Tuning an Antibody Fv Against an HPr Family Phosphocarrier Protein

The target is the HPr family phosphocarrier protein from Pumilibacter, possibly one domain of it: MVFKETAVGRVFTHTDAQQIVGRCMRYDSEITFEMGTKKINGKSLMGVISMALKSDDVVTVIAKGDDQEDALAAAVKMLSAKHPE
The binder is an antibody Fv, with residues numbered sequentially along each chain as shown: VH: EVQLLESGGGVVQPGGSLRLSCAASGFDFSRSAMNWVRQAPGRGLEWVSAIDGIEGTTYYADSVKGRFTISRDNSKNTLYLQMNSLRAEDTAVYYCAKDEYLSTPRGRIEKIVYWGQGTLVTVSS VL: DIVMTQSPLSLPVTPGEPASISCRSSQSLLMTIGYDALDWYLQKPGQSPQLLIYLVSYRASGVPDRFSGSGSGTDFTLKISRVEAEDVGVYYCMQDFTEPPTFGQGTRLEIK

The two are predicted to dock like this:
């Protein structure tokens, strides 16, 4: 598996969480977001909402599977973006 | 064998522009994260900019934001740094550097591993 | 930005003797996965930097086992058990816990 630490780029709305989960669902890999003691499935909308992500929160992204490098890159991009798509 | 060769350095006046190139070979350039790191004469290392391989996300040090642009041409296996509005403090050797996935007991993480020989940029009046 | 502070800045060593370099970060580098995001680089005279140690204690490929790293949180140490002439150069600690990655000022290791 592969992992990377990233800072969250902005306050995440419900819509932002939907966009991240939708993007993560495009990959076969398991995707985990870790923050503090929380370990959240990146493909779980309720999980991502529960993180209450805001600017400068530090999240470890972990990806495991055949497309793990692609999945990691996508998740890190979505989390670190300063602006919505 | 990973090879990185910087070019395009030179002497330029303050306020001028310069474009650095880094010719890359021996690896899948289109998927690799690439960096520019600089070193002023007799000084330490300063990270300048990075571009993600797969997603193409760009990152910049605050000292260069708005003045420098990192880009890449995957068809030419070449990394670029467009430097505008140059200042005396931008005088440095500029290194092109490639990330590599390194193993740990819990998985692999990207670290800067391969460095070019550097190209000297001198900003003087 | 995370400030990385190295000590000493100059380190003269007799060949065959141990050397120790300290690095302190302005905030914790500990990731939730349990690693500290602290790496060590060596720049030998006239050369580009090379990675020595990543994540505090893992030696990069080809790095001799006389090099070791330790520490956690904000305080880190690089040790050379027996300095050789080829170890001369400037040693940098570096964090990539958060963007931007930042380096220490460097420690110049010299043979006296």
């Amino acid at each position: 598996m592969v992992f990377k630490e990233t800072a969250v780029g902005r306050v995440f709305t419900h819509t932002d969480a939907q966009q991240i989960v939708g993007r993560c669902m495009r990959y076969d890999s398991e995707i985990t977001f870790e923050m503090g003691t929380k370990k959240i499935n990146g493909k779980s909308l309720m999980g991502v909402i529960s993180m209450a992500l805001k600017s400068d929160d530090v999240v470890t992204v972990i990806a495991k599977g055949d497309d793990q490098e692609d999945a990691l890159a996508a998740a890190v991009k979505m989390l670190s973006a300063k602006h919505p798509e | 064998e990973v090879q990185l060769l910087e070019s395009g350095g030179g002497v330029v006046q303050p306020g001028g522009s310069l474009r650095l190139s880094c010719a890359a070979s021996g690896f899948d350039f289109s998927r690799s994260a690439m960096n520019w790191v600089r070193q002023a004469p007799g000084r330490g290392l300063e990270w300048v900019s990075a571009i993600d391989g797969i997603e193409g996300t760009t990152y910049y040090a605050d000292s260069v934001k708005g003045r420098f642009t990192i880009s890449r041409d995957n068809s030419k296996n070449t990394l670029y740094l467009q430097m505008n509005s140059l200042r005396a403090e931008d005088t440095a050797v500029y290194y092109c550097a490639k990330d590599e996935y390194l193993s740990t007991p819990r998985g692999r993480i990207e670290k800067i591993v391969y460095w070019g020989q550097g190209t000297l940029v001198t900003v003087s009046s | 930005d995370i400030v990385m502070t190295q000590s000493p800045l100059s380190l003269p060593v007799t060949p065959g003797e141990p050397a120790s370099i300290s690095c302190r970060s302005s905030q914790s580098l500990l990731m939730t996965i349990g690693y500290d995001a602290l790496d060590w680089y060596l720049q030998k005279p006239g050369q580009s930097p090379q990675l020595l140690i990543y994540l505090v204690s893992y030696r990069a490929s080809g790095v001799p086992d006389r090099f070791s790293g330790s520490g956690s949180g904000t305080d880190f140490t690089l040790k050379i058990s027996r300095v050789e002439a080829e170890d001369v150069g400037v040693y940098y600690c570096m964090q990539d816990f958060t963007e931007p990655p930042t380096f220490g000022q460097g420690t110049r290791l010299e043979i006296k």
Every structure here, and every effect of a sequence change, was inferred by computer modelling; nothing was measured.

The first variant combined three substitutions, VH D52R + VH D99T + VL D36I. D52, in CDR-H2, only grazed the target's A73, while D99 (CDR-H3) and D36 (CDR-L1) had no steady contact with the target. If we introduced all three, the prediction was much looser binding. None of the new residues could be placed reliably. Each edit removed a negative charge, and one put a positive charge in its place, but the trio cannot say which mattered.

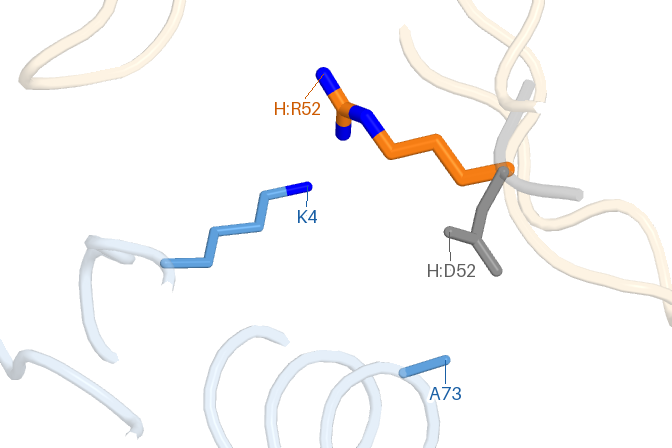
VH D52R laid onto the earlier design's pose, near the target's K4 and A73, with the old side chain gray, the new one orange and the target's residues blue. Each close-up shows one of several predicted models, with close polar atoms joined by dashes; some don't hold up in repeat predictions, and the text doesn't count them.

The next variant made one substitution, VH E55P, in CDR-H2. E55 formed salt bridges with the target's R23 and K77 and packed against A73, A74 and K77. Once E55P was made, the binder was predicted to grip the target far more loosely than the best design so far. The model gave proline no dependable position. Proline has no charge to offer two basic residues, which probably explains much of the loss.

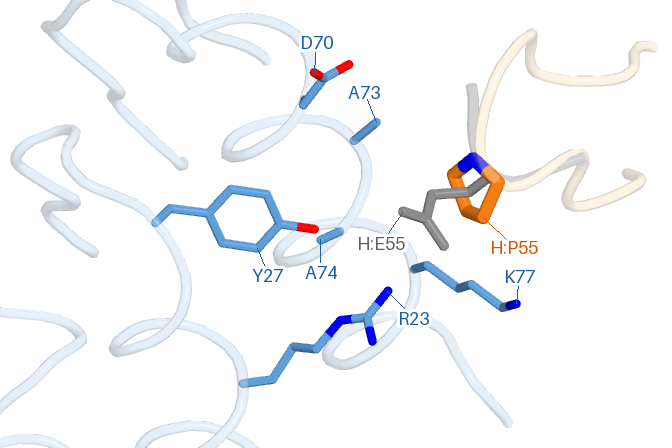
VH E55P, with the target's R23, Y27, D70, A73, A74 and K77.

VL M31L came next, in CDR-L1, where M31 packed against the target's F3 and E5. Due to M31L, the interaction was predicted to be undermined, plainly but not drastically. L31 kept its packing on E5 but lost F3. Nearby, VL T32 gave up a hydrogen bond to E34 and gained one from its backbone to E5, while VL F97 no longer packed on V58. Leucine is also hydrophobic but shaped differently, so the fit around F3 may have suffered.

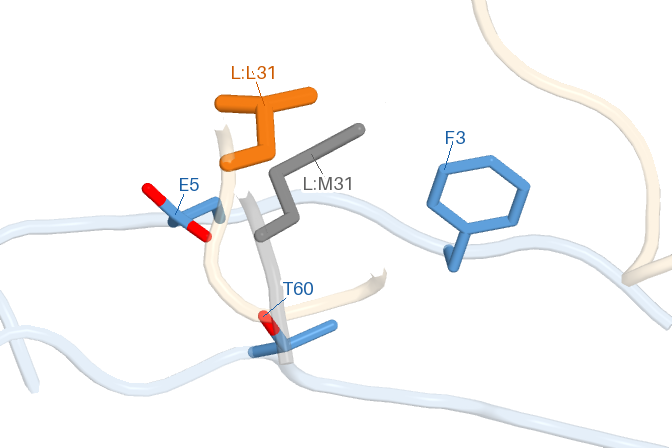
VL M31L, with the target's F3, E5 and T60.

Another variant paired VH G107V with VL Y35R. G107, in CDR-H3, made slight contact with the target's M1 and F3, and Y35, in CDR-L1, packed on F3. Predicted effect on affinity, G107V + Y35R: strongly detrimental. Neither new residue had a trustworthy position. The extra bulk at the glycine, or a charge set against a hydrophobic phenylalanine, may be to blame; the pair does not separate them.

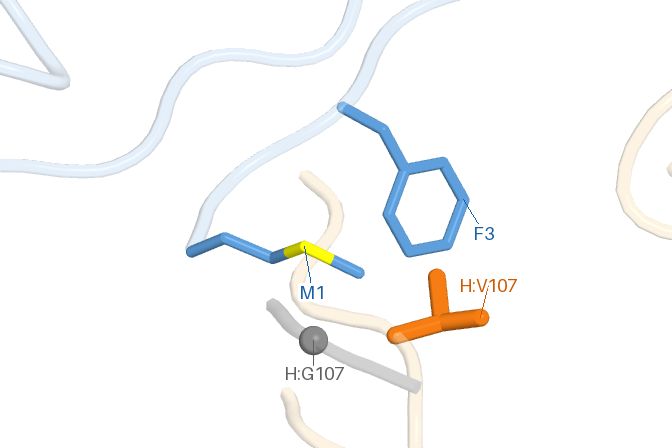
VH G107V laid onto the earlier design's pose, near the target's M1 and F3.

VH G107L + VL I33V returned to that glycine and added a CDR-L1 position, where I33 packed on the target's F3 and I62. If we introduced both, we were predicted to see much looser binding. Again the new side chains could not be placed with confidence. Valine is only slightly smaller than isoleucine, whereas leucine is far larger than glycine, so crowding at 107 is one possible cause, though not an isolated one.

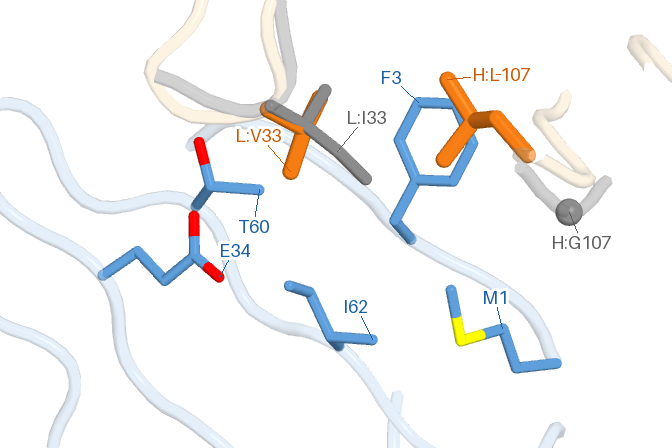
VL I33V and VH G107L laid onto the earlier design's pose, with the target's M1, F3, E34, T60 and I62.

VH G107I + VH R108L + VL Y35I followed. R108, in CDR-H3, was a busy residue: backbone-to-backbone hydrogen bonds with the target's M1 and F3, packing on V2 and a salt bridge with E69. Once the three were made, the binder was predicted to grip the target far more loosely than the best design so far. No reliable placement emerged for any of them. Leucine cannot pair with E69, a likely part of the loss, but the other two edits may share in it.

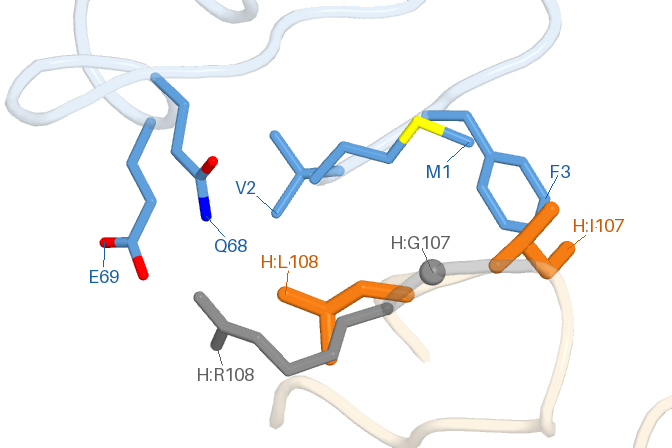
VH R108L and VH G107I laid onto the earlier design's pose, with the target's M1, V2, F3, Q68 and E69.

VH R31K + VH R108K + VL F97W touched three loops. R31, in CDR-H1, formed salt bridges with the target's E69 and D70; R108 had the contacts just described; F97, in CDR-L3, packed on E5 and V58. Due to these substitutions, the interaction was predicted to be severely undermined. The model was unsure where all three new residues sat. Both lysines kept the positive charge, so lost charge is not a ready explanation, and the contacts do not supply another.

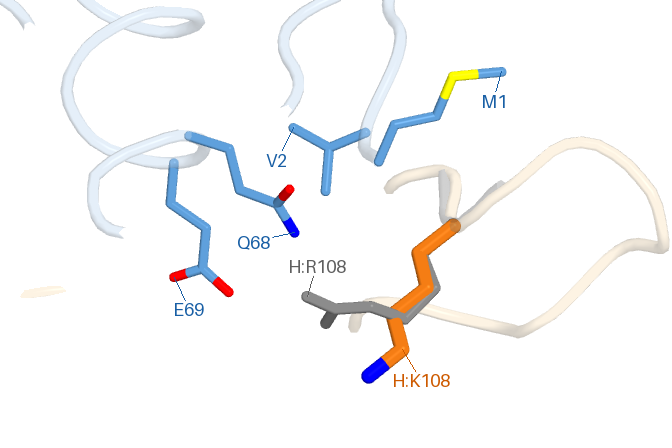
VH R108K laid onto the earlier design's pose, with the target's M1, V2, Q68 and E69.

VH D52R was then tried alone, at the CDR-H2 position that grazed the target's A73. Predicted effect on affinity, D52R: strongly detrimental. The arginine had no dependable pose. The target's K4 lies nearby, so like charges may repel. This single edit was enough for a large predicted loss, without the other two from the first variant.

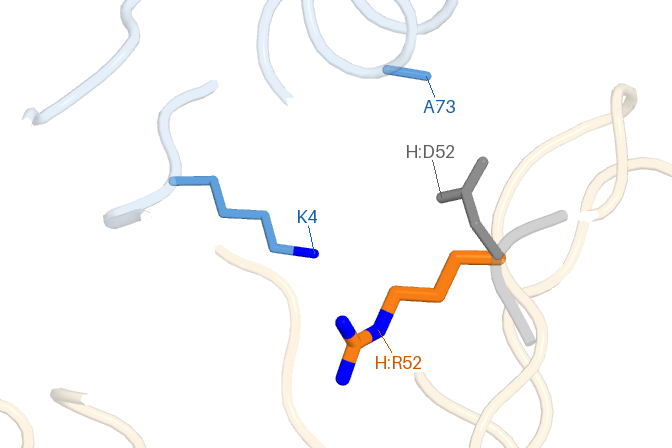
VH D52R as a single change, laid onto the earlier design's pose, near the target's K4 and A73.

VH D52E + VH I54R + VL F97K changed the charge pattern at three places. D52 still grazed the target's A73, I54 (CDR-H2) packed on E69, D70 and A73, and F97 packed on E5 and V58. If we introduced all three, the prediction was tighter binding, and this became the best design so far. E52 formed a salt bridge with K4, R54 kept the packing of I54 and added a salt bridge with D70, and K97 paired with E5. VL T32 exchanged its hydrogen bond to E34 for a backbone one to E5, and VL I33 now packed on T60. Opposite charges brought together probably helped, though credit cannot be divided among the three.

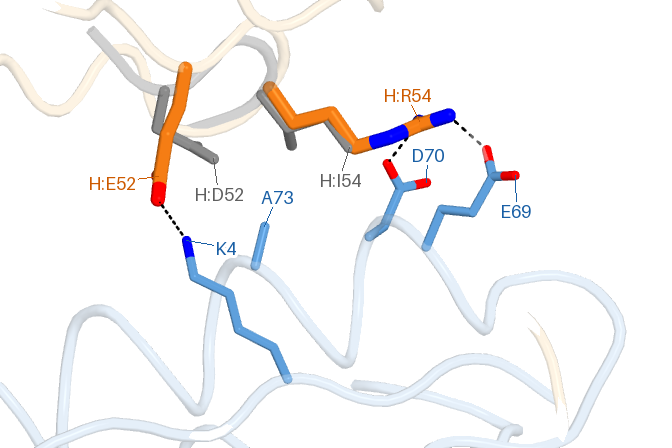
VH I54R and VH D52E, with the target's K4, E69, D70 and A73.

On this new background, VH R108Y replaced the CDR-H3 arginine that hydrogen-bonded through its backbone to the target's M1 and F3, packed on V2 and paired with E69. Once R108Y was made, the binder was predicted to grip the target far more loosely than the best design so far. The backbone hydrogen bonds survived, but the packing on V2 and the salt bridge did not, and VH R54 lost its packing on A73. Tyrosine carries no positive charge for E69, so the side chain of R108 seems to matter beyond its backbone.

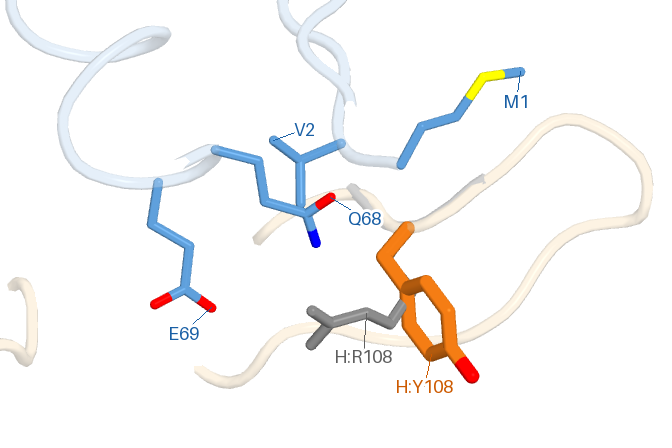
VH R108Y, with the target's M1, V2, Q68 and E69.

VH R54S + VH R108T shortened two arginines at once. R54 packed on the target's E69, D70 and A73 and paired with D70; R108 paired with E69. Due to this pair, the interaction was predicted to be severely undermined. Neither replacement settled into a reliable position. Both are small and uncharged, so the loss of positive charge beside acidic residues is a likely reason, with the shares unknown.

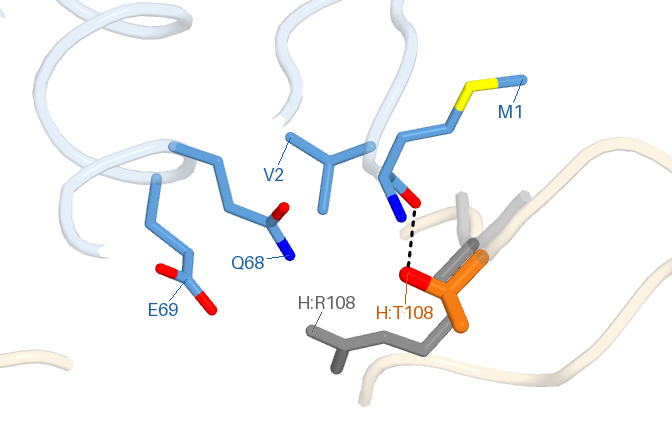
VH R108T, with the target's M1, V2, Q68 and E69.

VH R31N + VH R106F also removed two arginines. R31 now only brushed the target's E69, while R106, in CDR-H3, formed a salt bridge with E34 but lay close to the like-charged K39. Predicted effect on affinity, R31N + R106F: strongly detrimental. The new residues' positions were uncertain. Phenylalanine cannot pair with E34, which may have contributed.

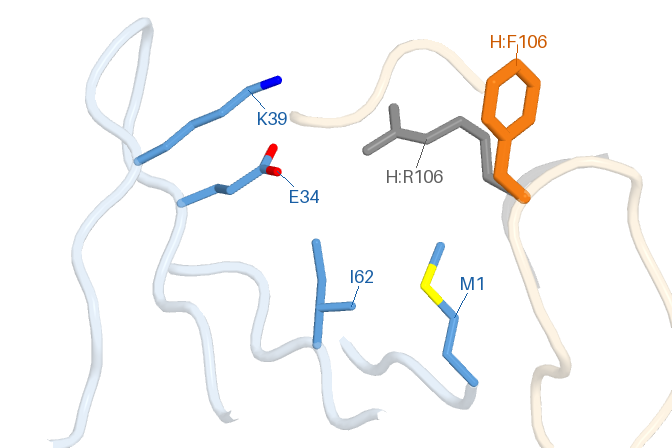
VH R106F, with the target's M1, E34, K39 and I62.

VL T32Q changed a CDR-L1 residue whose backbone hydrogen-bonded to the target's E5 and which also hydrogen-bonded to T60. If we introduced T32Q, the prediction was tighter binding, and the variant became the best design so far. Q32 kept both contacts, added side-chain hydrogen bonds to the backbone of E34, G36 and V58, and packed on V58; VL I33 lost its packing on T60. Glutamine's longer polar side chain probably reaches more of the target's backbone.

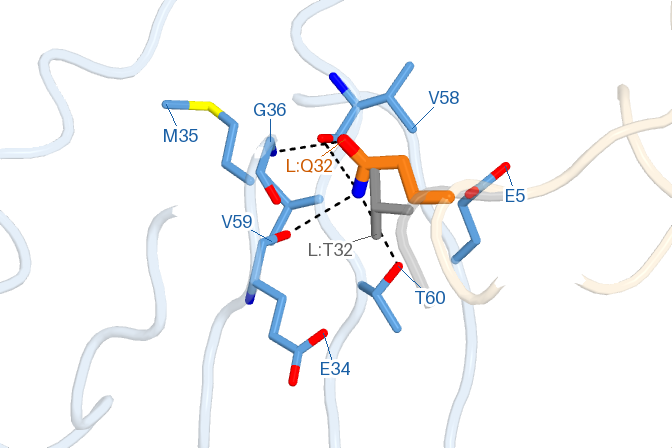
VL T32Q, with the target's E5, E34, M35, G36, V58, V59 and T60.

VH R31T + VH R106K started from that design, in which R31 formed a salt bridge with the target's D70 and R106 one with E34. Once both were made, the binder was predicted to grip the target more tightly than the best design so far, whose place it took. Yet T31 had no steady contact, K106 touched M1 and F3 only lightly, and the salt bridge between VH E52 and K4 disappeared. The contacts do not explain the gain, nor does the pair show which edit produced it.

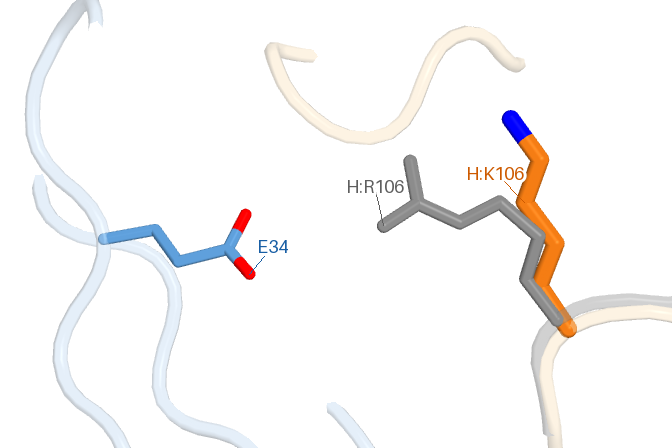
VH R106K, with the target's E34.

VH E55D kept the charge at a CDR-H2 position that formed salt bridges with the target's R23 and K77, packed on A73, A74 and K77, and made a backbone hydrogen bond to K77. Due to E55D, the interaction was predicted to be undermined, by a plain margin. D55 had only faint contact with A73 and K77. Aspartate is one carbon shorter, so it probably falls short of the basic residues.

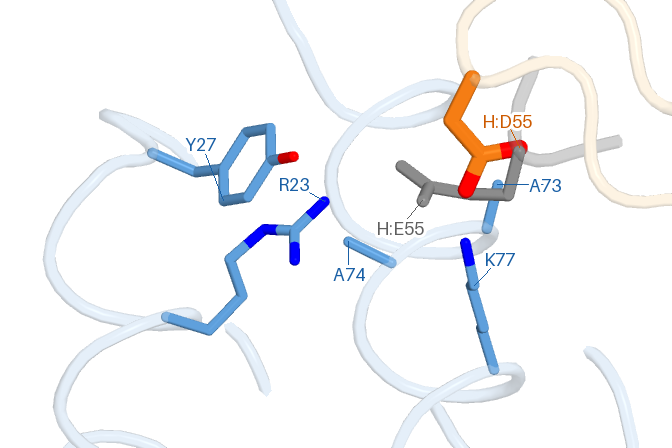
VH E55D, with the target's R23, Y27, A73, A74 and K77.

VH K106R + VH I109F + VL Y35T came next. K106 lightly touched the target's M1 and F3, while I109 (CDR-H3) and Y35 both packed on F3. Predicted effect on affinity, K106R + I109F + Y35T: strongly detrimental. R106 still made only light contact, F109 kept its packing, and T35 had no steady contact. VH E52 regained its salt bridge with K4, but the backbone hydrogen bond between VH R108 and F3, VL Q32's bond to the backbone of E34 and VL K97's salt bridge with E5 were lost. Threonine lacks tyrosine's aromatic ring, a possible factor among three edits.

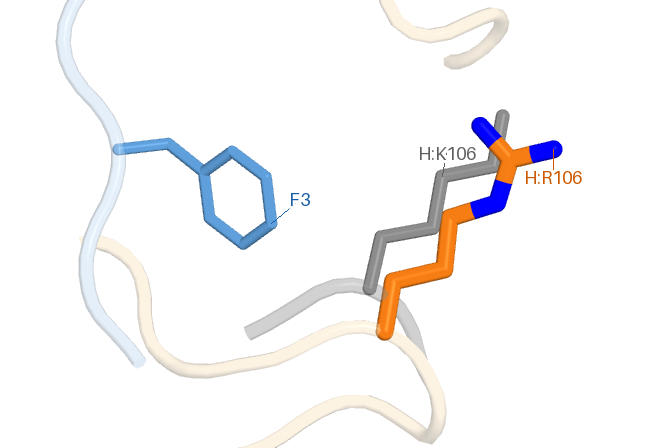
VH K106R, with the target's F3.

VH Y101V + VH G107S + VL Y35H combined three positions. Y101, in CDR-H3, packed on the target's V2 and E69, G107 grazed M1 and F3, and Y35 packed on F3. If we introduced all three, much looser binding was predicted. None of the replacements had a confident position. Valine is smaller than tyrosine and has no ring, so lost packing is plausible, but the edits cannot be told apart.

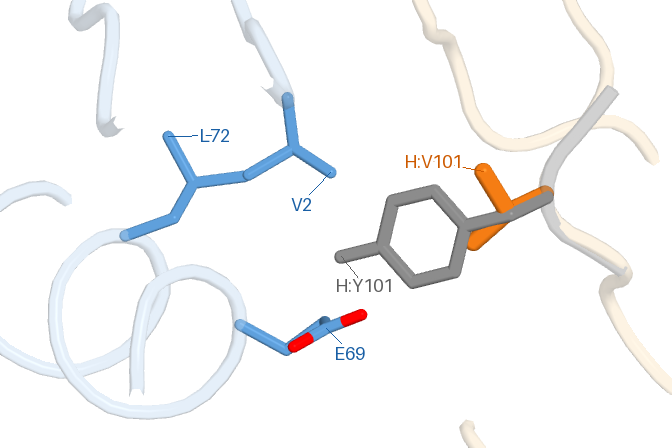
VH Y101V laid onto the earlier design's pose, with the target's V2, E69 and L72.

VH T57I altered a CDR-H2 residue that barely met the target's K77. Once T57I was made, the binder was predicted to grip the target about as tightly as the best design so far, which was therefore kept. I57 packed on K77, but VH E55 lost its backbone hydrogen bond to the same residue. The gain and the loss may roughly cancel.

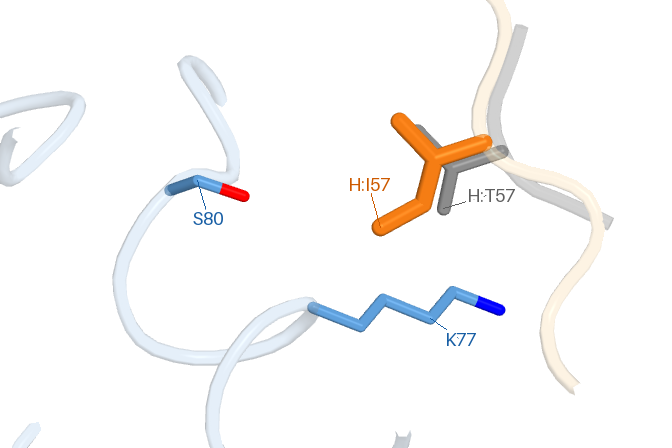
VH T57I, with the target's K77 and S80.

The best design overall was therefore the one carrying VH R31T, D52E, I54R and R106K with VL T32Q and F97K, and it was predicted to bind far more tightly than the starting design: VH: EVQLLESGGGVVQPGGSLRLSCAASGFDFSTSAMNWVRQAPGRGLEWVSAIEGREGTTYYADSVKGRFTISRDNSKNTLYLQMNSLRAEDTAVYYCAKDEYLSTPKGRIEKIVYWGQGTLVTVSS VL: DIVMTQSPLSLPVTPGEPASISCRSSQSLLMQIGYDALDWYLQKPGQSPQLLIYLVSYRASGVPDRFSGSGSGTDFTLKISRVEAEDVGVYYCMQDKTEPPTFGQGTRLEIK

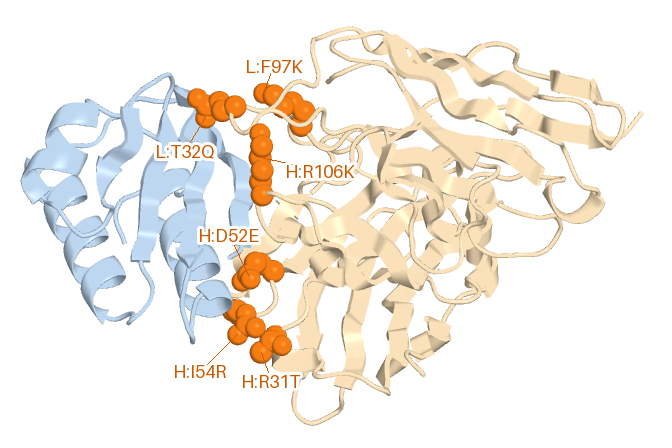
The whole final complex, with the target pale blue, the binder pale orange and the side chains that differ from the start shown as orange spheres.

What the predictions favor for this target is a binder whose charges answer the target's own. At VH 55 they favor glutamate, facing R23 and K77: proline and the shorter aspartate each lost on their own. At VH 108 they favor arginine, beside E69 and V2: tyrosine alone brought a large loss, and leucine, lysine and threonine appeared only in losing combinations. VH 52 should not be arginine; glutamate there, with arginine at VH 54 and lysine at VL 97, arrived in one favorable set whose members were never separated.

At VL 32, a longer polar side chain is favored, since glutamine alone improved on threonine. At VL 31, methionine was preferred to leucine. Around the target's F3, it seems prudent to keep VL Y35 and VH I109, and likewise VH Y101 beside V2 and VH G107 as a glycine, although changes at these four were only tested in combinations. VH 57 looks tolerant. Threonine at VH 31 and lysine at VH 106 were favored as a pair, for reasons the contacts leave open. Above all, the predictions advise against placing positive charge near K4, or removing it beside E69.